Side-chain edits at a nanobody interface with a Mesorhizobium DUF1330 protein

The nanobody covered a mostly helical surface of the target, a DUF1330 domain-containing protein from Mesorhizobium. The site comprised two helical stretches rich in glutamate and arginine, together with a short piece of adjoining loop. All structures and rankings below were computed, and none was tested by experiment.

Target sequence: MHLFQILLPRADNDGRPFEREAFDRVKEELAARFDGVTAYLQAPAEGLWQKGADSAIDEIVIFEVMAEEVDLSDWCARRSELERRFRQDRVIIRYMPMALV

Starting nanobody: EVQLVESGGGLVKPGGSLRLSCAASGFTLSTYDMAWFRQAPGKEREFVSAIYQKGNTLYADSVKGRFTISRDNAKNSLYLQMNSLRAEDTAVYYCAASKVGFTDDSIDYWGQGTLVTVSS

Folding the sequences together gives this model.
């Protein structure tokens, strides 16, 4: 069992927040393929020190999913599509082994 | 050859209803995420609704409660039931299929569109 985290910016490169619908689409796409989809908004600790005019730039939306297998080719395709969709040079997708009790 | 063919568009008065259909050929619709997009004159194409592989659905806020997306796997077809239509719903409606998101480059197949006009 593995936990995957997908880190997406709350705002585009011009500082404009993405519409909630953009994140709802990511959530539903993941829910169609994985179990245990969770989405939440998180500000990195370093972002907490920046001035309010750029607050949306500091925020990230984190999607967590659980998967039994690690299909790297599938995850790489998903990462590339999200980079295009959210207009990012690099989207972070990271994973770790996990167990349920 | 793969095709998506939309139908059911037309002229309707405000408050009316239309049902759009999208017939798929050359692939199995249920193995894709399916969506409706629309493009009003002079505007960018916008998301309307999706039905994902597990049958979970999503709606744009502007259509939620008025539109219902559905599919019939036996007929290999996608549907959009549009109720309580408003003038701002006037657009060309497109059917789309994708295995990896709905970014333009990621969409595997587009239909050619069907025009919906909501006018008094």
């Amino acid at each position: 069992m593995h936990l995957f985290q997908i880190l997406l910016p709350r705002a585009d490169n011009d500082g404009r927040p993405f519409e909630r619908e953009a994140f709802d689409r990511v959530k539903e796409e993941l829910a169609a393929r994985f179990d245990g989809v969770t989405a939440y908004l998180q500000a990195p600790a370093e972002g907490l020190w920046q001035k309010g005019a750029d607050s949306a730039i500091d925020e990230i939306v984190i999607f967590e999913v659980m998967a039994e297998e690690v299909d790297l080719s599938d995850w790489c395709a998903r990462r590339s599509e999200l980079e295009r969709r959210f207009r990012q040079d690099r989207v972070i997708i990271r994973y770790m082994p996990m167990a349920l009790v | 050859e793969v095709q998506l063919v939309e139908s059911g568009g037309g002229l309707v008065k405000p408050g009316g209803s239309l049902r759009l259909s999208c017939a798929a050929s050359g692939f199995t619709l249920s193995t894709y995420d399916m969506a409706w997009f629309r493009q009003a004159p002079g505007k960018e194409r916008e998301f309307v609704s999706a039905i994902y592989q597990k049958g979970n659905t999503l709606y744009a806020d502007s259509v939620k409660g008025r539109f219902t997306i559905s599919r019939d796997n036996a007929k290999n077809s996608l549907y959009l039931q549009m109720n309580s239509l408003r003038a701002e719903d006037t657009a060309v409606y497109y059917c789309a299929a994708s295995k990896v998101g709905f970014t333009d480059d990621s969409i595997d197949y587009w239909g050619q569109g069907t025009l919906v006009t909501v006018s008094s």

Residues were numbered sequentially along each chain, without an antibody numbering scheme. Of the binder's three variable loops, CDR2 lay along the target from Asp24 to Asp35, while CDR3 mainly met the stretch from Ala77 to Arg85. In CDR1, binder Asp33 formed a salt bridge with target Arg33. Each candidate was made from the running best, initially the starting design, and compared with it.

Candidate 1 carried Y52F and T57H in CDR2. Binder Tyr52 had rested against target Glu28, Glu29 and Ala32, whereas Thr57 only grazed Glu28. The candidate ranked far lower and could not be placed reliably on the target. The tyrosine hydroxyl may have suited these polar surroundings, although the histidine could also have caused the drop.

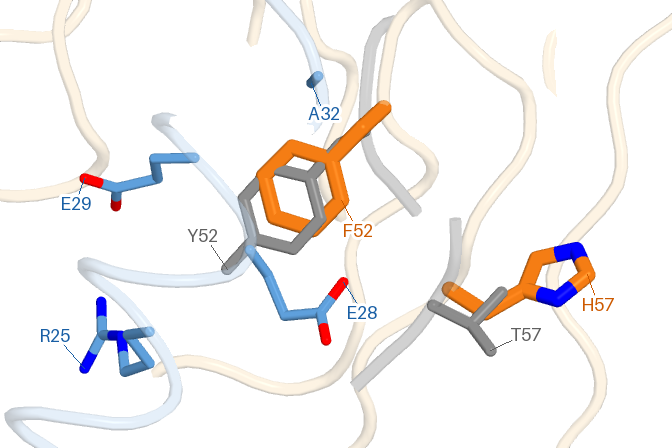
Y52F and T57H near target Glu28, Glu29 and Ala32, with old side chains in gray, new ones in orange and target residues in blue. Dashes in these pictures mark polar contacts in a single prediction; only those that persist from model to model count as bonds in the text.

Candidate 2 combined L58M in CDR2 with T103S in CDR3. The leucine had lain across target Asp24, Arg25 and Glu28. The threonine had hydrogen-bonded to target Glu81 through both backbone and side chain, and had touched Arg85. Conservative as they were, the edits ranked far lower and left the pose uncertain. Both replaced a branched side chain with an unbranched one, which might have loosened the fit.

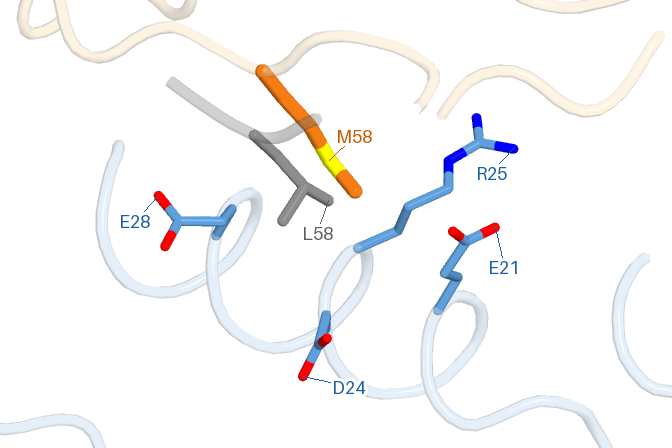
L58M beside target Glu21, Asp24, Arg25 and Glu28.

In candidate 3, L58I and T103D altered the same contacts, around target Arg25 and Glu81 respectively. It ranked far below the starting design, with no dependable model of the complex. Aspartate would have put a negative charge beside target Glu81, a plausible penalty that could not be separated from the isoleucine's different branching.

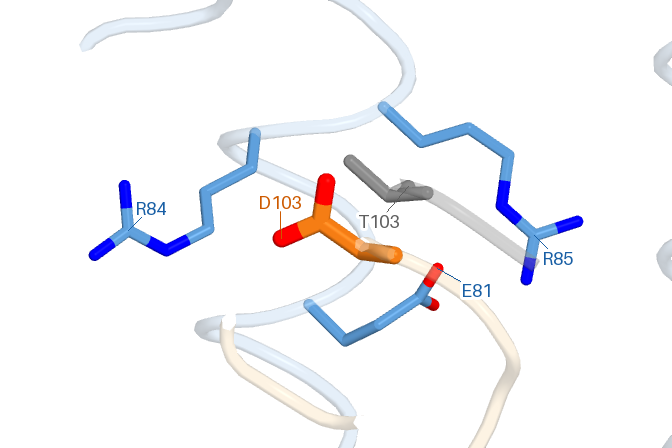
T103D with target Glu81, Arg84 and Arg85.

Candidate 4 paired L58R, again over target Asp24, Arg25 and Glu28, with G101F in CDR3, where the glycine had made only glancing contact with target Glu29, Glu81 and Arg85. It ranked lower, though less severely than the preceding candidates, and its placement was unresolved. Arginine would have met a like charge as well as acidic partners, and phenylalanine may have crowded the loop. No contacts were available to explain the milder decline.

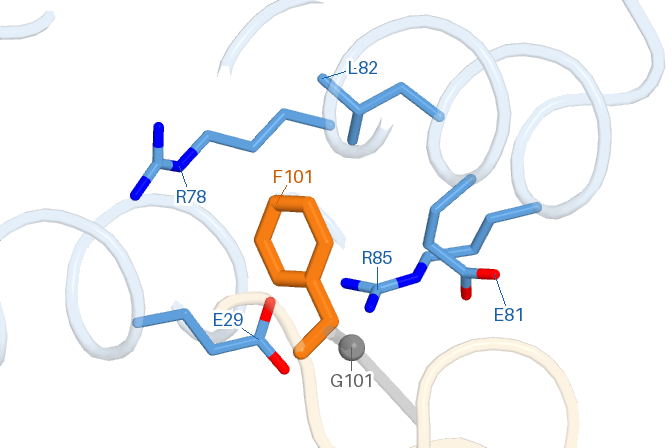
G101F among target Glu29, Arg78, Glu81, Leu82 and Arg85.

Candidate 5 introduced N56D in CDR2 and V100I in CDR3. Binder Asn56 had hydrogen-bonded to the backbone and side chain of target Glu28, and Val100 had sat against target Ala77 and Glu81. The ranking fell sharply, and no trustworthy pose emerged. Aspartate lacks the donor group of asparagine and would probably repel Glu28, although the larger isoleucine may have contributed.

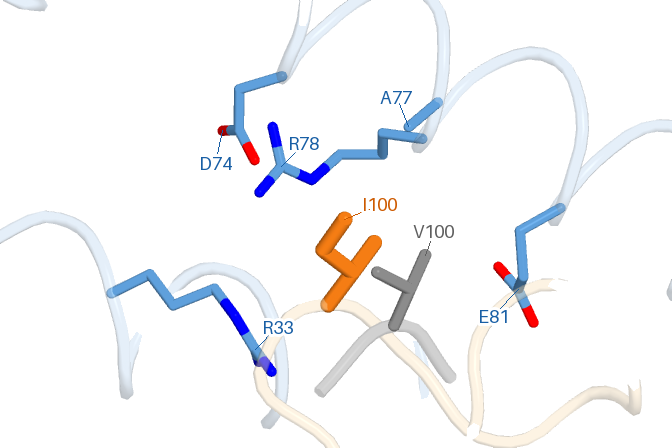
V100I next to target Ala77, Arg78 and Glu81.

In candidate 6, D33Y replaced the binder's salt-bridge partner for target Arg33, and L58P replaced the leucine over target Asp24, Arg25 and Glu28. This variant ranked far lower and had no settled orientation. Tyrosine could not supply the charge pairing, and proline may have distorted the backbone at the end of CDR2.

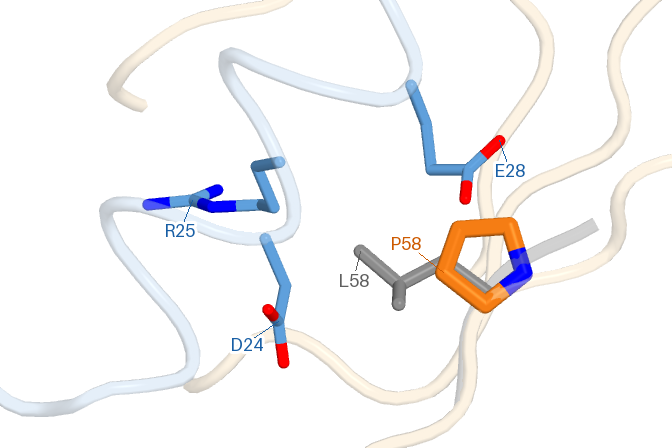
L58P laid onto the earlier design's pose, with target Asp24, Arg25 and Glu28.

Candidate 7 changed adjacent CDR2 residues through Y52H and Q53W. The tyrosine had covered target Glu28, Glu29 and Ala32, and the glutamine had leaned on target Arg33. A much lower rank followed, without a reliable structure. Histidine may have covered the helix less well, or tryptophan may have been too bulky beside it.

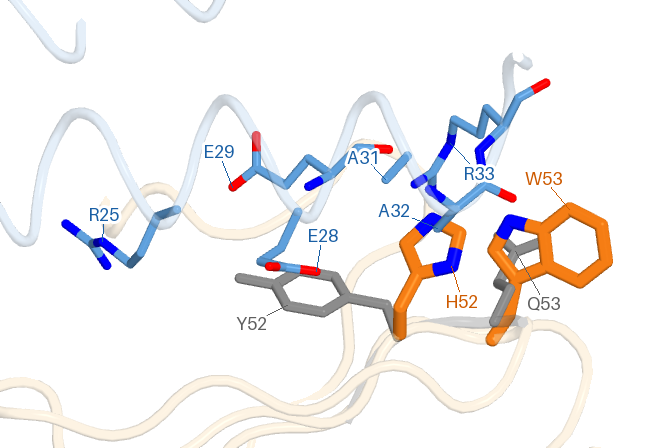
Y52H and Q53W superimposed on the earlier design's pose, near target Glu28, Glu29, Ala32 and Arg33.

Candidate 8 placed G101H and T103R in CDR3, where the glycine had skimmed target Glu29, Glu81 and Arg85 and the threonine had hydrogen-bonded to Glu81. It ranked far lower, and its contacts could not be assigned. Arginine might have paired with target Glu81, but would also have approached Arg84 and Arg85, so repulsion and added bulk were both possible causes.

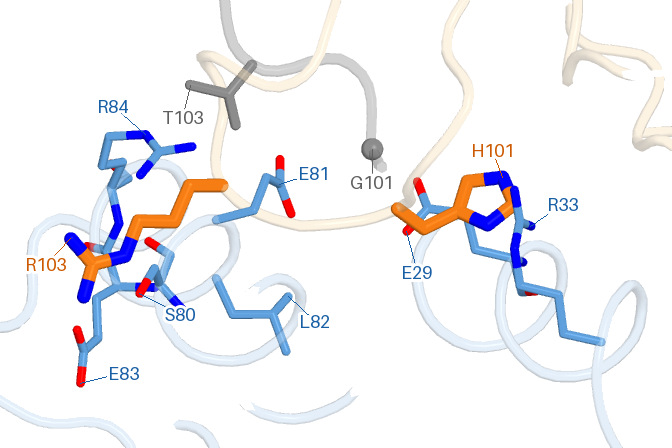
G101H and T103R on the earlier design's pose, with target Glu29, Arg33, Glu81 and Arg84.

Candidate 9 carried L58Y and F102L. Binder Leu58 had contacted target Asp24, Arg25 and Glu28, while Phe102 in CDR3 had scarcely reached target Arg25, Glu29, Glu81 and Arg85. The candidate ranked higher and became the running best, so both edits were carried forward. Tyr58 kept the leucine's contacts, extended to target Glu21 and hydrogen-bonded to target Asp24. Leu102 formed a backbone hydrogen bond to target Arg25.

Elsewhere, binder Lys64 was no longer close to the like charge of target Arg20, and binder Thr103 lost its packing and backbone bond to target Glu81 while keeping its side-chain bond. Tyrosine plausibly suited this helix because its ring could lie along the charged side chains while its hydroxyl engaged a carboxylate. Neither edit was tested alone, however, so the gain belonged to the pair.

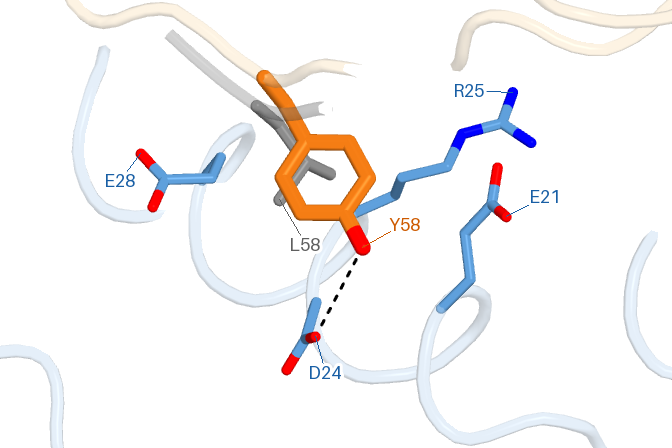
L58Y alongside target Glu21, Asp24, Arg25 and Glu28.

Candidate 10 added Q53D and N56Y to this design. The glutamine had touched target Arg33, and the asparagine, still bonded to target Glu28, also met Ala32. The result ranked far below the running best and lacked a credible pose. Any attraction between the aspartate and Arg33 may have been outweighed by losing the compact amide at position 56.

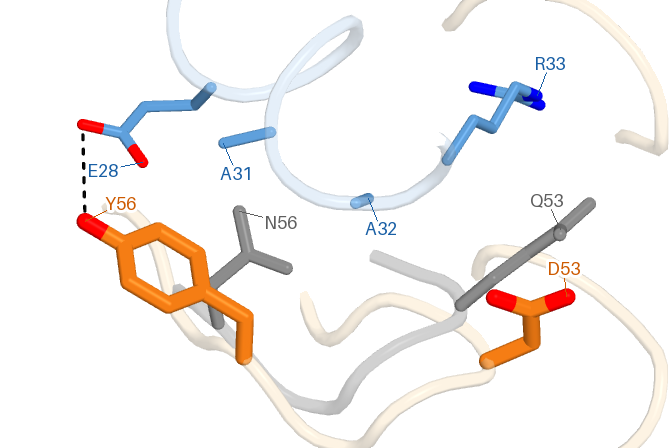
Q53D and N56Y near target Glu28, Ala31, Ala32 and Arg33.

Candidate 11 combined Y58W, at the tyrosine bonded to target Asp24, with V100E, at the valine now nestled against target Ala77, Arg78 and Glu81. It ranked much lower, with its binding geometry undetermined. Tryptophan was larger and lacked the hydroxyl, while glutamate would have brought a like charge toward Glu81. Either could have accounted for the loss.

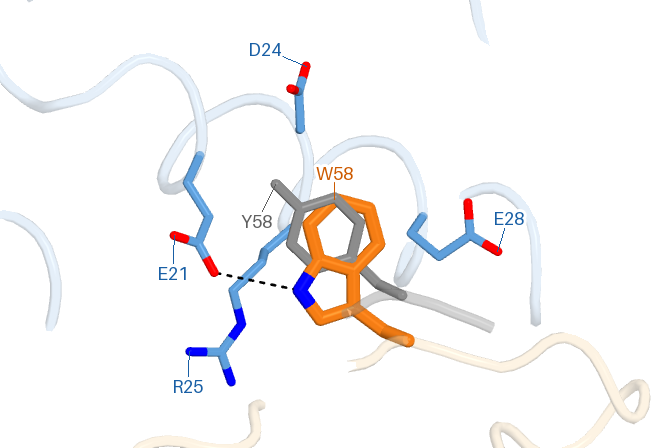
Y58W with target Glu21, Asp24, Arg25 and Glu28.

Candidate 12 contained Y52F, facing target Glu28, Glu29 and Ala32, and V100A, facing target Ala77, Arg78 and Glu81. Its rank was far lower and its pose unreliable. Alanine probably filled less of the valine's space. The repeated decline with Y52F was consistent with a role for the hydroxyl, but did not isolate one.

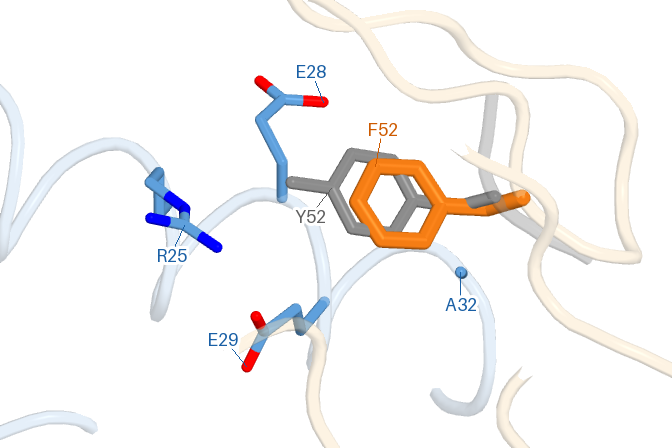
Y52F beside target Arg25, Glu28, Glu29 and Ala32.

In candidate 13, K54D accompanied G101T. The CDR2 lysine had lain against target Ala32 and formed a salt bridge with Asp35, and the glycine had brushed target Glu29, Glu81 and Arg85. The pair ranked far lower, yielding no well-defined complex. Charge reversal likely turned attraction to Asp35 into repulsion, and threonine may have restricted the CDR3 backbone.

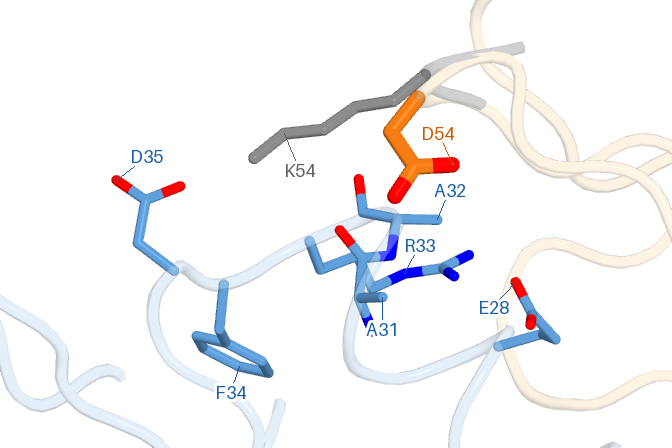
K54D overlaid on the earlier design's pose, near target Ala32, Arg33, Phe34 and Asp35.

Candidate 14 joined N56S to L102F, which restored the starting phenylalanine. The asparagine had hydrogen-bonded to target Glu28, and the leucine had made a backbone bond to target Arg25. This variant ranked far lower and could not be positioned with confidence. Serine may have been too short to reproduce the amide's bonds, or the reversion may have shifted CDR3.

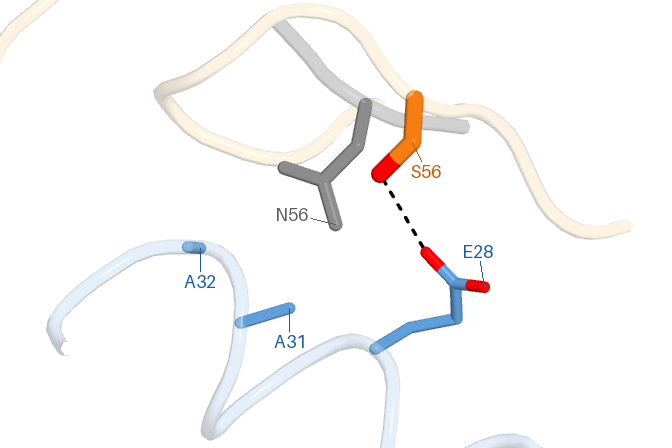
N56S next to target Glu28, Ala31 and Ala32.

Candidate 15 coupled Y58S with L102F, editing the ring that spanned target Glu21, Asp24, Arg25 and Glu28 and the leucine bonded to Arg25. It too ranked far lower, with no clear pose. Serine retained a hydroxyl but presumably lacked the reach and surface of tyrosine, although the reversion again clouded the interpretation.

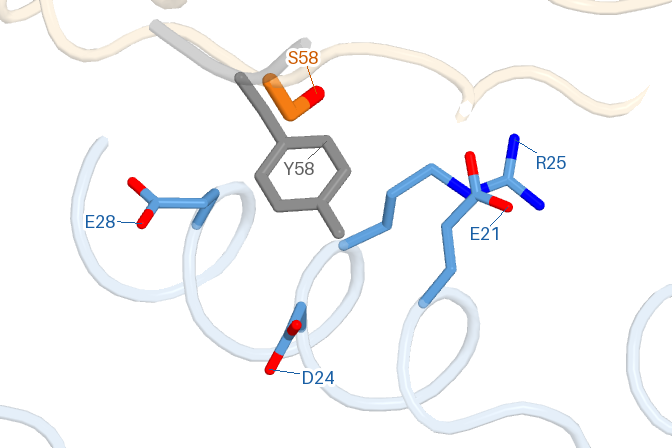
Y58S near target Glu21, Asp24, Arg25 and Glu28.

Candidate 16 brought together N56Y and T57K. Both original residues had faced target Glu28, the asparagine through hydrogen bonds and the threonine only marginally. The ranking dropped steeply, and the modelled placement was doubtful. Every replacement of binder Asn56 had now accompanied a large decline, suggesting that its amide mattered.

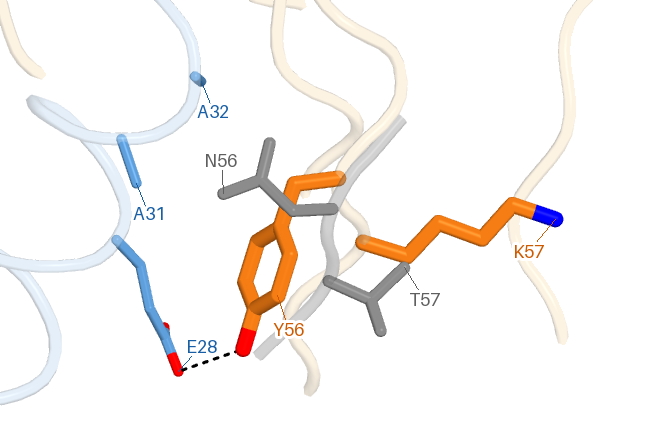
N56Y and T57K with target Glu28, Ala31 and Ala32.

Candidate 17 carried Q53I in CDR2 and K99D in CDR3. Both positions had met target Arg33, the glutamine by packing and the lysine through a backbone hydrogen bond. It ranked far higher and, with both edits retained, became the running best. Ile53 lay against target Ala32 as well as Arg33, and Asp99 preserved the backbone bond. Binder Lys54 gave up its salt bridge to target Asp35 and gained a hydrogen bond to the backbone of target Ala31.

Isoleucine plausibly matched the nonpolar patch formed by the alanine and the arginine's carbon chain. Exchanging lysine for aspartate may also have eased repulsion near Arg33, although no new salt bridge appeared. The share owed to each edit remained unknown.

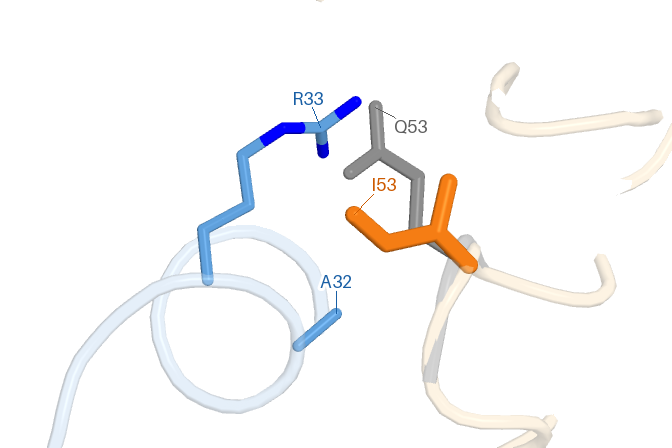
Q53I beside target Ala32 and Arg33.

Candidate 18 applied Y52H and K54I to the new running best. The tyrosine had still covered target Glu28, Glu29 and Ala32, and the lysine had bonded to target Ala31 while touching Ala32. It ranked far lower, leaving no interpretable interface. Isoleucine could not donate the lysine's side-chain hydrogen bond, and the smaller histidine ring may have weakened the predicted packing.

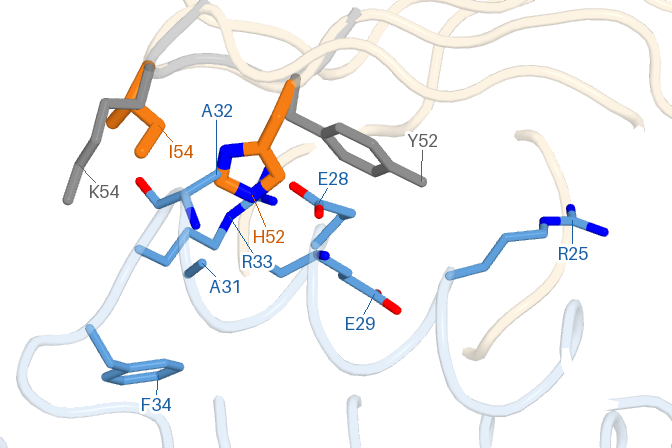
Y52H and K54I placed on the earlier design's pose, near target Glu28, Glu29, Ala31 and Ala32.

Candidate 19 made the CDR3 edits G101L and D105E. The glycine had lightly touched target Glu29, Glu81 and Arg85, and the aspartate only just reached target Arg84. The variant ranked far lower and had no secure pose. Such slight contacts did not explain the loss, though glycine may have permitted a loop shape or close approach that other residues hindered.

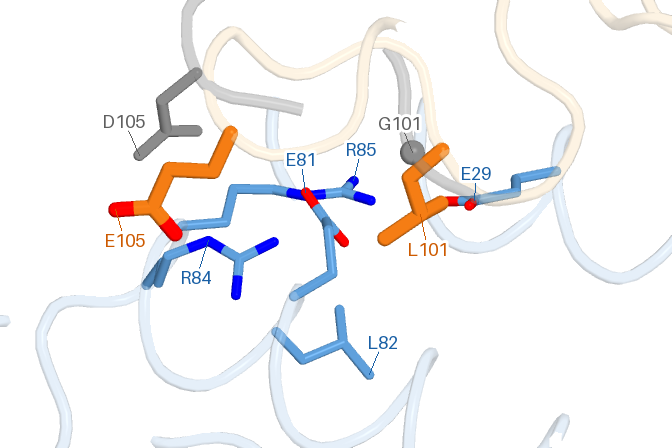
G101L and D105E laid onto the earlier design's pose, with target Glu29, Glu81, Arg84 and Arg85.

Candidate 17 was the best design overall. It carried Q53I, L58Y, K99D and F102L, ranked far higher than the start and had a confidently predicted interface.

Final nanobody: EVQLVESGGGLVKPGGSLRLSCAASGFTLSTYDMAWFRQAPGKEREFVSAIYIKGNTYYADSVKGRFTISRDNAKNSLYLQMNSLRAEDTAVYYCAASDVGLTDDSIDYWGQGTLVTVSS

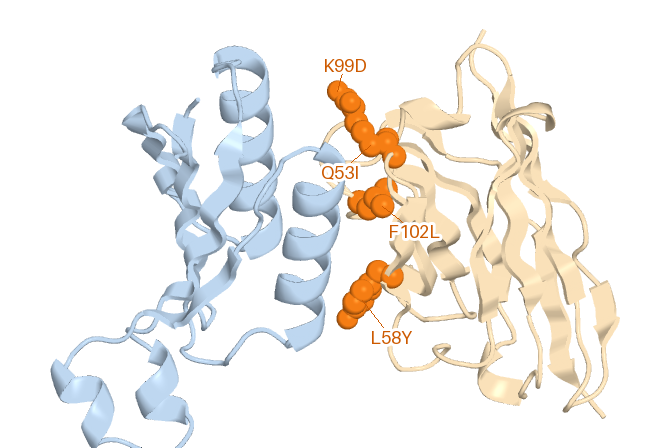
The whole final complex, with the target in pale blue, the binder in pale orange and side chains that differ from the start as orange spheres.

For this target, the predictions favored a CDR2 that combined packing with hydrogen bonds along the helix from Glu21 to Arg33. On the binder, this meant tyrosines at 52 and 58, a branched nonpolar residue at 53, a lysine at 54 reaching the target backbone, and an asparagine at 56 engaging target Glu28. Acidic residues at binder positions 33 and 99 flanked target Arg33. In CDR3, the preferred arrangement had valine at 100 against target Ala77, Arg78 and Glu81, glycine at 101, leucine at 102 with its backbone bond to target Arg25, and Thr103 and Ser106 meeting target Glu81.

The predictions disfavored candidates with acidic residues at binder positions 54, 56, 100 or 103, each of which lay near a target carboxylate in the starting model. They also disfavored those that added a side chain at 101 or replaced binder Asp33, Tyr52 or Asn56. Because edits always came in pairs, these preferences for individual positions remained inferences.